Side-chain mutations in a minibinder against N-acetylglutamate synthase

The target was a GNAT-family N-acetylglutamate synthase from Hyphomicrobiales, modelled with the sequence: MPDSIVLRQAAASDRDALVAMQRAAYEPNRTIIGGTPTPLSWDYDAVLDEWEVWLAEDEAGLCGALILEARPDELYIQSVAVAPAAKGRGVGNRLLAYDERRALQTSRDRLTLTANALMTFNIDWYGRKGFVVYEIEMIGQRRRVHMAKALHASALPPP

The starting design was a 66-residue minibinder with the sequence: SPEDAALIELMKIVARQARNVPDAEVQSLRRELEQALADGDYERAERVLMAVVKRRKEVVENPKLA

Modelled complex:
């Protein structure tokens, strides 16, 4: 099953498909957080121009996306999205494994992210993947949770 | 409220993550967080939560503190 998933870097021509997939993946979060999920507010021309975007595809089409912002010592995860029809098939795990590989390939020793504290199942999932909470920030009435995972080259599976 | 329930779940996650941190202050704070949760004292639990997160960040950023 995971062997059928291929990752490729997004091009500008992928914008509309990416937007549609991100909308489908994030729209359910609106009810959970009581507002617009941040990825649904982005200008995707700017996303594709300014950040590193990887697409996961299988035989049925686009099944996930990984959007990364490179910083000096860390690779920041802007978005890990799995198409609703592809949930439960290991796409998220495959995207995160690729994220770890990208960080090491680009000489970053940690992955970082933030999440709305109301997204408890996402925070728990990241925790089970080795991310630890290292800061909790108040943004108005909401809590933003900062998580980080330290990386070592020996932790990557062999190619 | 949804915010309160989410905070309680976050407290549980942070406590679990702290169990393996080799720092005496983190372990003392973790135990206090777990006790406050068991007592239902969520005002104290939130204060201790913030202390756990702060100390863990200090330990990670300066390993000599551990």
């Amino acid at each position: 099953m995971p062997d059928s998933i291929v990752l490729r870097q997004a091009a500008a021509s992928d914008r509309d498909a990416l937007v549609a997939m991100q909308r489908a993946a994030y729209e359910p979060n609106r009810t959970i957080i009581g507002g617009t999920p941040t990825p649904l507010s982005w200008d995707y021309d700017a996303v594709l121009d300014e950040w590193e975007v990887w697409l996961a595809e299988d035989e049925a089409g686009l099944c996930g996306a990984l959007i990364l912002e490179a910083r000096p010592d860390e690779l920041y995860i802007q978005s890990v999205a799995v198409a609703p029809a592809a949930k439960g098939r290991g796409v998220g795990n495959r995207l995160l494994a690729y994220d770890e590989r990208r960080a090491l390939q680009t000489s970053r020793d940690r992955l970082t992210l933030t999440a709305n504290a109301l997204m408890t199942f996402n925070i728990d999932w990241y925790g089970r993947k080795g991310f630890v909470v290292y800061e909790i920030e108040m943004i108005g009435q909401r809590r933003r949770v900062h998580m980080a995972k330290a990386l070592h080259a020996s932790a990557l599976p062999p190619p | 409220s949804p915010e309160d329930a989410a905070l309680i779940e976050l407290m549980k996650i942070v406590a679990r993550q702290a169990r393996n941190v080799p720092d005496a202050e983190v372990q003392s704070l973790r135990r206090e967080l777990e006790q406050a949760l068991a007592d239902g004292d969520y005002e104290r639990a939130e204060r201790v939560l913030m202390a756990v997160v702060k100390r863990r960040k200090e330990v990670v950023e300066n390993p000599k503190l551990a």

The site spanned a target helix carrying T120, I123 and D124, a strand running from V132 to I136, and the nearby L118, R143 and V145. Helix 1 of the starting binder reached across these elements, with L10, I13 and V14 against hydrophobic side chains and Q17 hydrogen-bonded to the target backbone. Helix 3 lay along the strand, where binder residues L49, M50 and V53 met target I136.

All structures and binding effects described here were computed, and none was measured. Each candidate was made from the best design up to that point, called the parent, and compared with it.

Once A6P/I13Q/E46F/L49Y was made, the predicted interaction with the target was severely undermined. In the parent, A6 had rested on target L118, I13 on target I123 and D124, and L49 on target I136, while E46 formed a salt bridge with target R143. The candidate could not be placed reliably, so its contacts were unknown. A helix-disrupting proline, a polar side chain replacing isoleucine and bulky new rings were all plausible causes, but none was isolated.

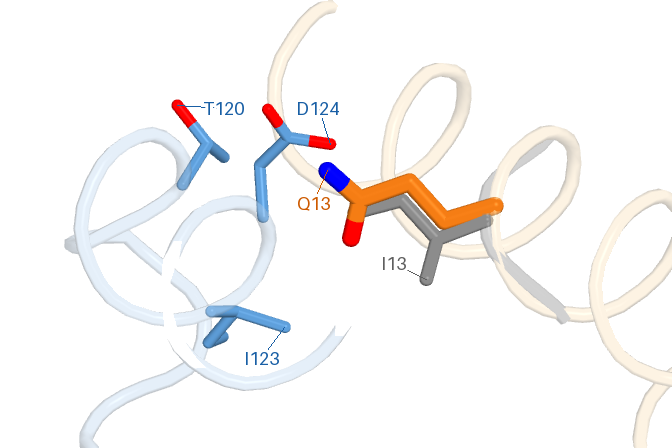
I13Q laid onto the parent's pose, with the old side chain in gray, the new one in orange and target T120, I123 and D124 in blue. Throughout, dashed lines are the polar contacts of just the one model drawn; the text counts only contacts that most of the models share.

Taken on its own, V21I appeared binding-neutral in the prediction and was not retained. Neither valine nor isoleucine at this binder loop position made a lasting contact with the target, so the added carbon presumably had nothing to pack against. Elsewhere, binder R56 gained a contact with target Y134, without evident benefit.

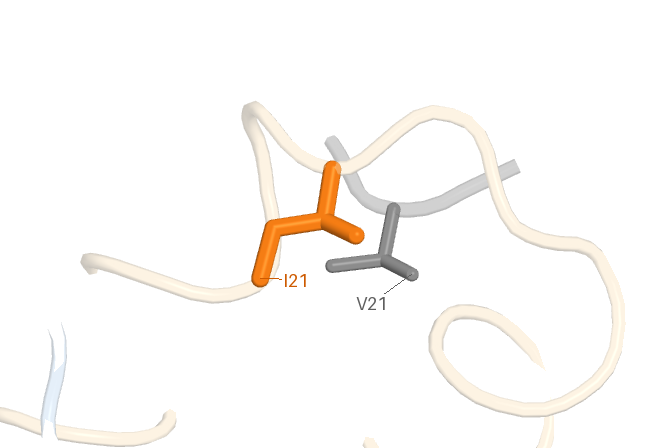
V21I, with no target residue close enough to be drawn.

E46V/K57T kept predicted binding steady, and the starting design remained the parent. The salt bridges to target R143 and E135 both disappeared. V46 only grazed target M138, T57 hydrogen-bonded to the backbone of target Y134, and binder L7 moved from target R143 to M138. Either the charge pairs contributed little, as is common where water competes for them, or the new contacts compensated.

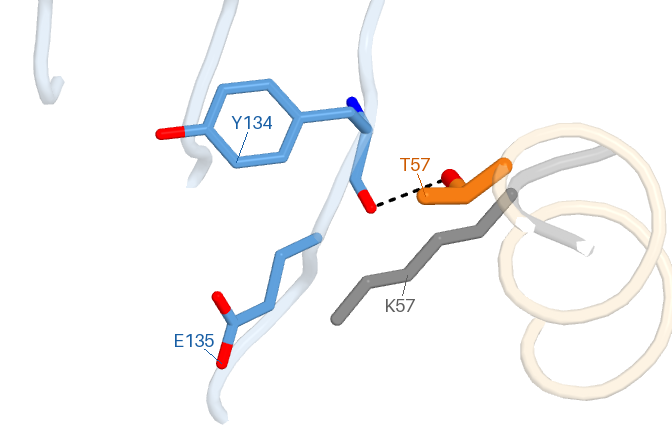
K57T beside target Y134 and E135.

With P2M/I13L, the binder was expected to grip the target more tightly, and this candidate became the parent. Position 2 brushed target L118 both before and after. Whereas I13 had packed against target I123 and D124, L13 lightly touched a broader, nonpolar patch of target I123, G127, V133 and M147. Leucine branches farther from the backbone and favors helices more than isoleucine does, which may have helped, although this candidate alone could not separate the mutations.

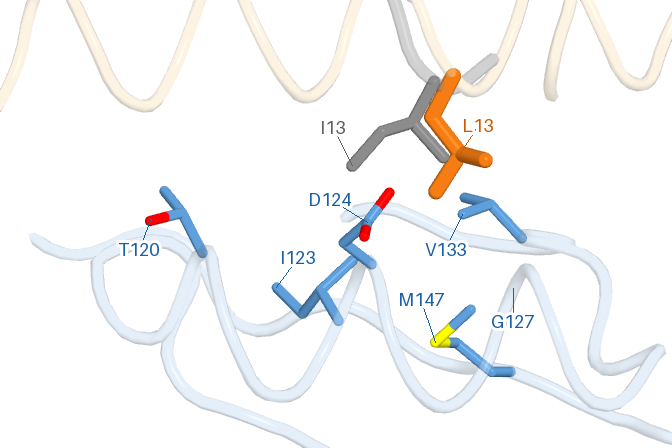
I13L among target I123, D124, G127, V133 and M147.

For E46K/V53L/R56K/K57A, the predicted outcome was no change in affinity, and the parent was kept. K46 placed a positive charge near target R143, and A57 gave up the contacts with target Y134 and E135. L53 packed against target V133, Y134 and I136, while K56 traded packing on target V132 for a hydrogen bond to the V133 backbone. Binder M50 also left target I136. Gains and losses may have cancelled.

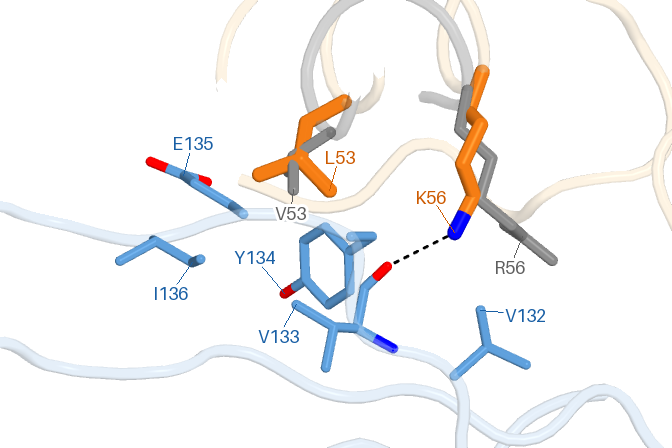
V53L/R56K along target residues V132 to I136.

Computed binding after L13S/Q17V was worse than that of the parent. S13 met target T120 and hydrogen-bonded to D124. V17 packed against target I123, G127, V132 and M147, but its side chain could not replace glutamine's hydrogen bonds to the backbone of target F131 and V133. The pose shifted, separating binder E3 and A6 from target L118 and binder E46 from target R143. The new contacts apparently did not repay these losses.

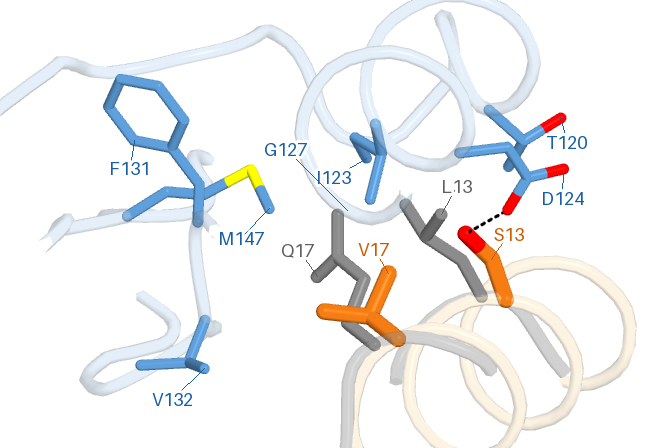
L13S/Q17V near target T120, I123, D124, G127 and V132, with the parent laid onto the new pose.

Once E46Y/L49Y was made, the modelled interaction was weakened. Both tyrosines hydrogen-bonded to target R143, in place of the E46 salt bridge, and Y49 still touched target I136. Binder V53, however, lost its contact with I136. Since earlier candidates had tolerated losing that salt bridge, crowding by the rings seemed the likelier explanation.

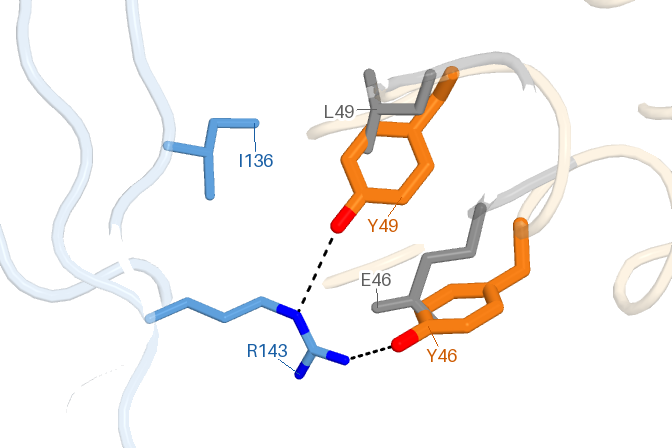
E46Y/L49Y beside target I136 and R143.

Taken as a pair, R16K/K57R appeared to disfavor binding strongly in the prediction. K16 formed a salt bridge with target D124, which R16 had only skimmed in this parent, and binder L13 settled against target I123. R57 stayed on target Y134 but lacked the salt bridge to E135. These modest changes did not explain so large a loss, which came even though both mutations preserved charge.

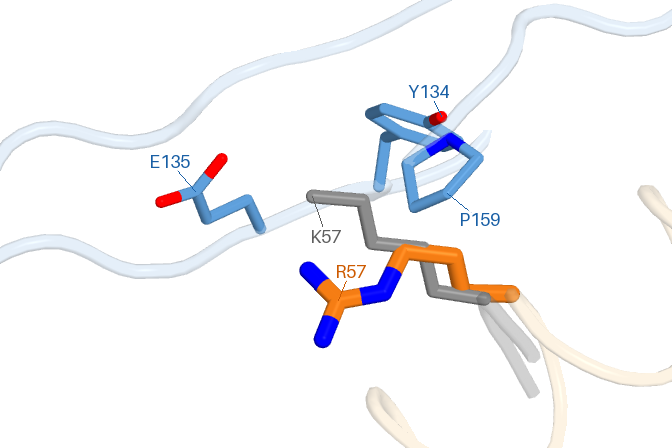
K57R beside target Y134, E135 and P159.

A6S/L10I lowered predicted binding. S6 kept alanine's contact with target L118, but I10 lay against target A117, whereas L10 had reached I136 and V145, and the pose shifted. Withdrawal from that hydrophobic surface may have been costly. Both new residues also favor helices less than those they replaced, so neither could be singled out.

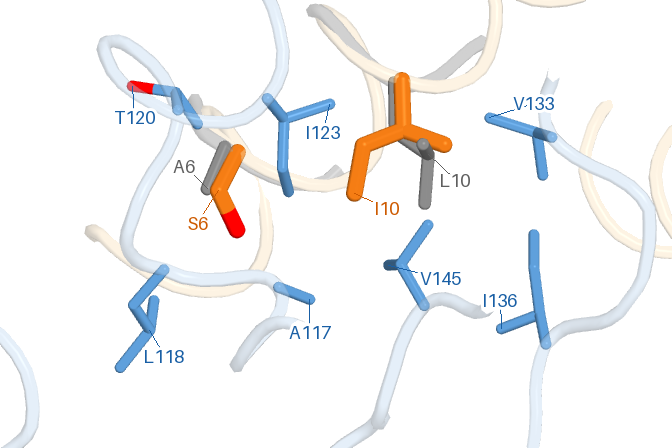
A6S/L10I with target A117, L118, I136 and V145.

With R56K/K57L, the binder was expected to hold the target more loosely than the parent did. K56 again exchanged packing on target V132 for a hydrogen bond to the V133 backbone. L57 lost the salt bridge to target E135 and scarcely reached Y134. Similar changes had been tolerated in the candidate carrying K56 and A57, suggesting that their cost depended on the replacement at 57 or on accompanying mutations.

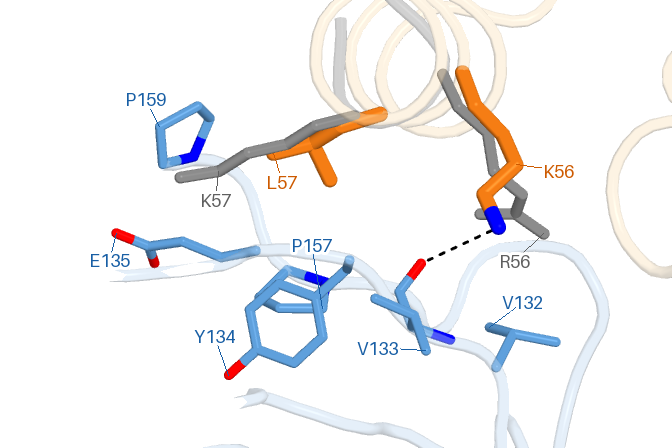
R56K/K57L along target V132, V133, Y134 and E135.

For the reversion L13I, the predicted outcome was a loss of affinity. Isoleucine packed against target D124 and gave up leucine's light contacts with target I123, G127, V133 and M147. Because binder M2 was unchanged, this comparison isolated an advantage for leucine in this parent, plausibly its reach toward the nonpolar patch. L13 was retained.

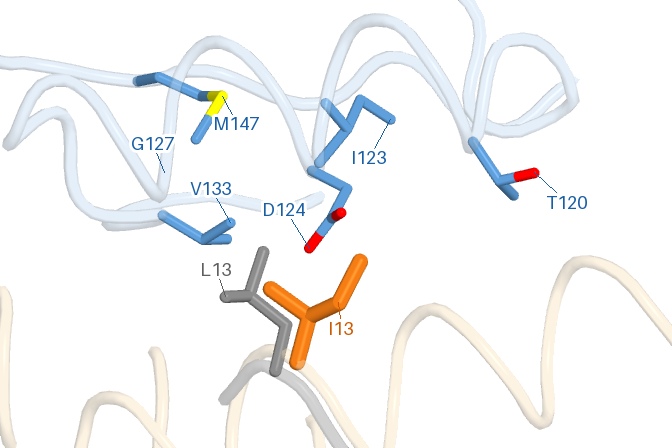
L13I among target I123, D124, G127, V133 and M147.

Modelled binding after L7Y/L49F fell below that of the parent. Each ring kept its predecessor's partner, Y7 on target R143 and F49 on target I136, but other contacts rearranged. Binder L10 left target I136 for I123, and Q17 lost target F131 and V132 while bonding to the I123 backbone. As with E46Y/L49Y, a ring at 49 coincided with another binder residue leaving I136, hinting at limited room there.

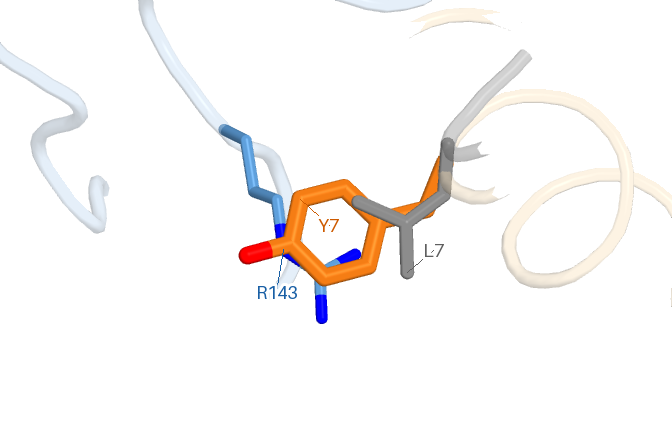
L7Y beside target R143.

Once A5E was made, the predicted interaction was undermined. Neither residue at this helix 1 position held a stable contact with the target, so the contacts offered no explanation. An added negative charge close to binder E9 might have destabilized the helix, but this remained conjecture.

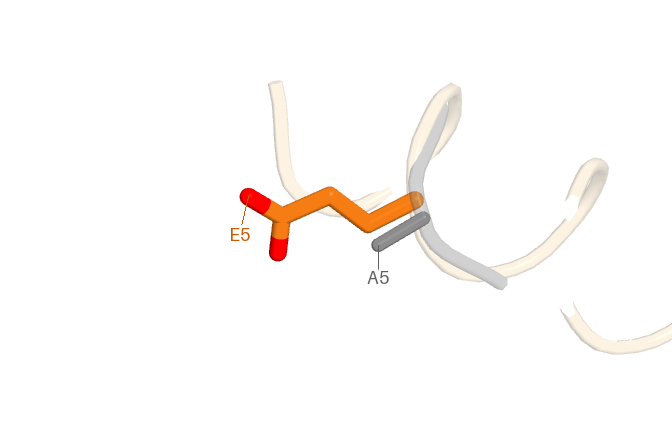
A5E, with no target residue near enough to be shown.

Taken on its own, R56N appeared to favor binding in the prediction, and it joined P2M/I13L in the parent. Arginine had packed against target V132. The shorter asparagine kept that contact, added Y134 and hydrogen-bonded to the V133 backbone. The pose shifted, seating binder L13 on target T120, I123 and D124, while binder E3, L10 and Q17 lost their respective contacts with target L118, I136 and F131. Lysine at 56 had also bonded to that backbone in candidates that did not improve, so the benefit probably lay in combining the bond with close packing.

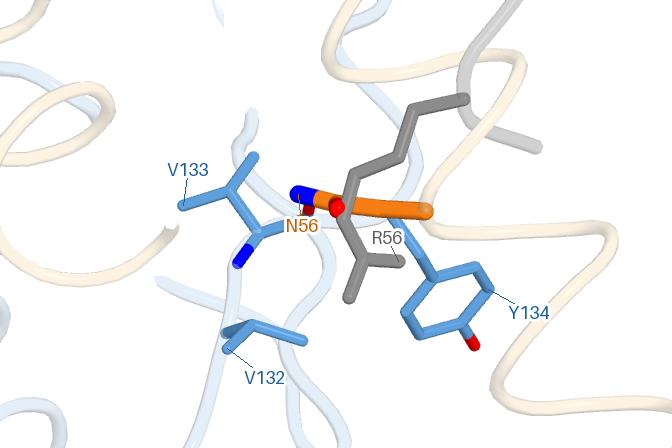
R56N against target V132, V133 and Y134.

M2R/L13I/Q17H/V53A raised predicted binding and was carried forward. In the parent, Q17 had bonded to the backbone of target I123 and touched G127 and V132. H17 hydrogen-bonded to both the backbone and side chain of target D124 and lay against G127 and R128, a role suited to a flat, polar ring. R2 grazed target L118, I13 kept target T120 and D124 but lost I123, and the smaller A53 kept target V133 and Y134 but lost E135 and I136. Binder E3 regained target L118, and L10 moved from target V145 back to I136. No single mutation could be credited. L13I, unfavorable earlier, was either outweighed or better accommodated in this setting.

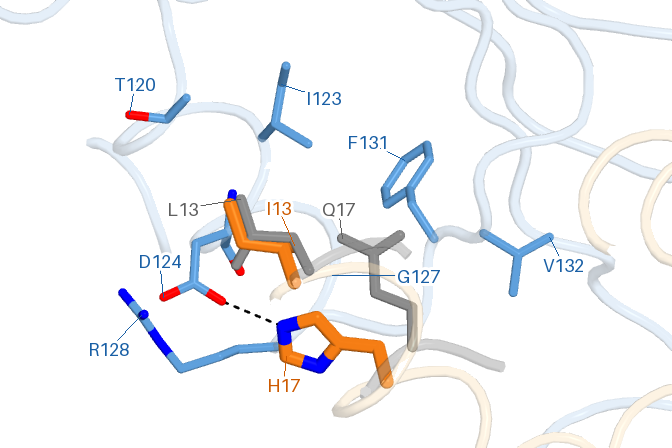
L13I/Q17H with target T120, I123, D124, G127 and R128.

With N20Q/A51Q/K57R/E61F, the binder was expected to grip about as tightly as the parent, which was kept. F61 packed against target R110 and Y134, where glutamate had only brushed R110. R57 added a salt bridge to target E135, which K57 no longer made in this parent. Q20 skimmed target G127 and G130, and position 51 stayed out of contact. Enlarging the edge of the interface apparently brought little net benefit.

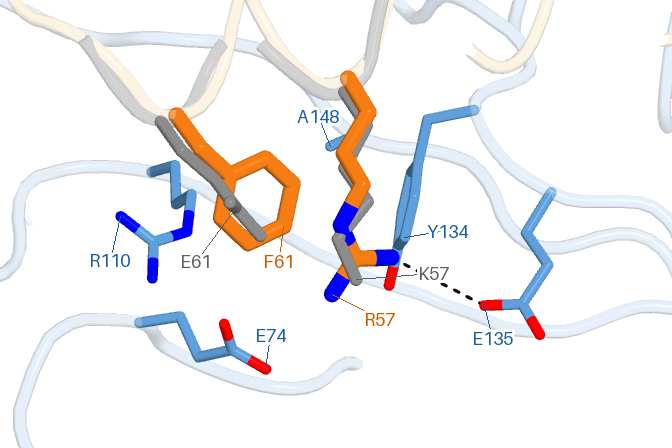
K57R/E61F with target R110, Y134, E135 and A148.

For K57E, the predicted outcome was unchanged affinity, and lysine was retained. Glutamate packed against target Y134 just as lysine had. Tolerance of a charge reversal near target E135 suggested that, in this parent, the charge at position 57 mattered little.

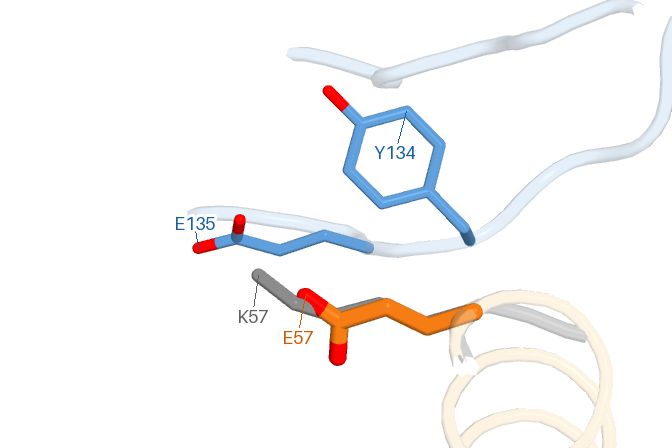
K57E beside target Y134 and E135.

Computed binding after R16Y/P63L was on par with that of the parent, and neither mutation was kept. Y16 lost arginine's salt bridge to target D124 and found no lasting partner. In the binder's terminal loop, L63 reached target A150, where proline had made no stable contact, and K64 met target D109. These additions may have offset the lost charge pair.

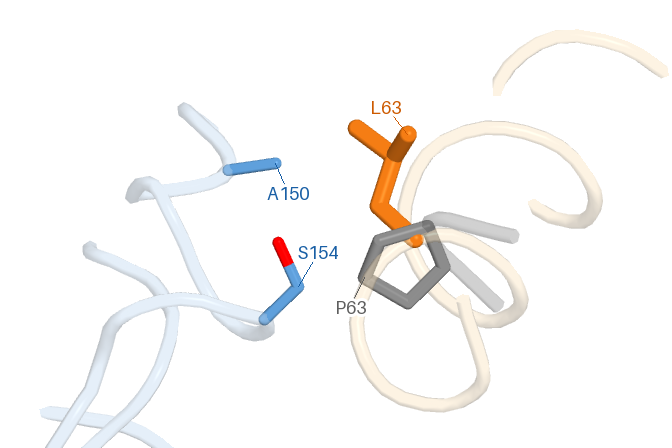
P63L near target A150 and S154.

Once L7Q/V14I/K54F/E61H was made, the modelled interaction was weakened. Q7 added a hydrogen bond while staying on target R143, I14 remained on target V133, F54 lost a marginal contact with target Y134, and H61 packed against target R110. Binder E9 and E46 gained polar contacts with target T120 and R143, respectively. However, binder E3 and A6 left target L118, and L10 left target I136, suggesting that the polar gains did not make up for lost packing along helix 1.

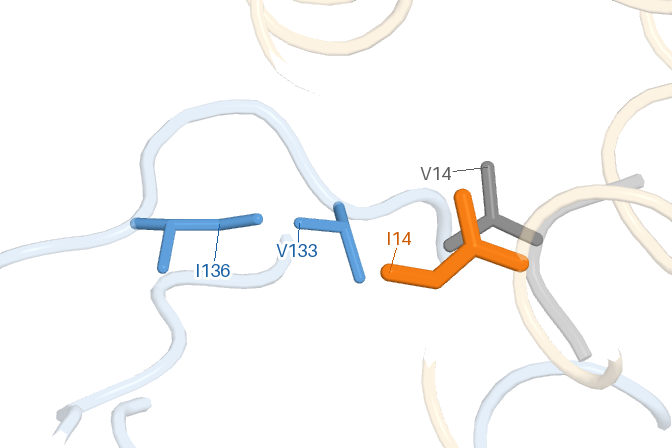
V14I beside target V133 and I136.

The best design overall was the candidate produced by M2R/L13I/Q17H/V53A. It differed from the start by P2R/Q17H/V53A/R56N, position 13 having returned to isoleucine. It was predicted to bind far better than the starting design, and its interface was modelled with confidence.

Its sequence was: SREDAALIELMKIVARHARNVPDAEVQSLRRELEQALADGDYERAERVLMAVAKRNKEVVENPKLA

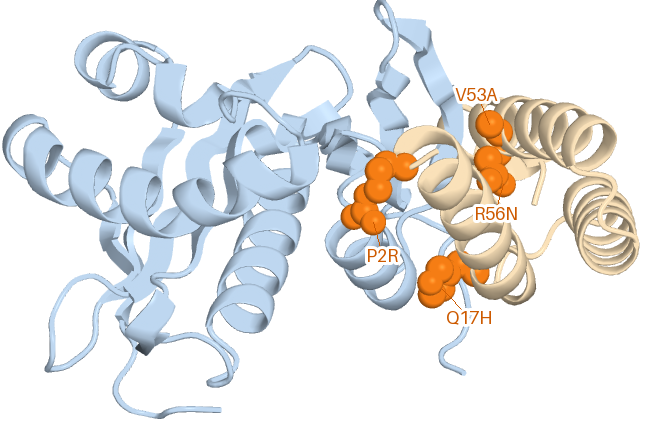
The final complex, with the target in pale blue, the binder in pale orange and the side chains that differ from the start as orange spheres.

Overall, the predictions favored a hydrophobic core of moderately sized side chains: binder A6 on target L118, L10 on target I123 and I136, V14 on target V133, and L49 and M50 on target I136. Position 13 suited a branched aliphatic residue, with leucine preferred in the direct comparison and isoleucine present in the best design. Around this core they favored compact polar residues able both to pack and to bond to the target backbone. The clearest was N56 at target V132 to Y134, while H17 at target D124 and the small A53 were supported only as part of a group. The salt bridges from binder positions 16, 46 and 57 could each be given up in some combination, and extra peripheral contacts brought no clear gain. The predictions argued against glutamate at 5 and, on the evidence of combined mutations only, against aromatic rings at 49, polar residues at 13, proline at 6, the R16K/K57R pair, and changes that drew L10 off target I136 without better packing elsewhere.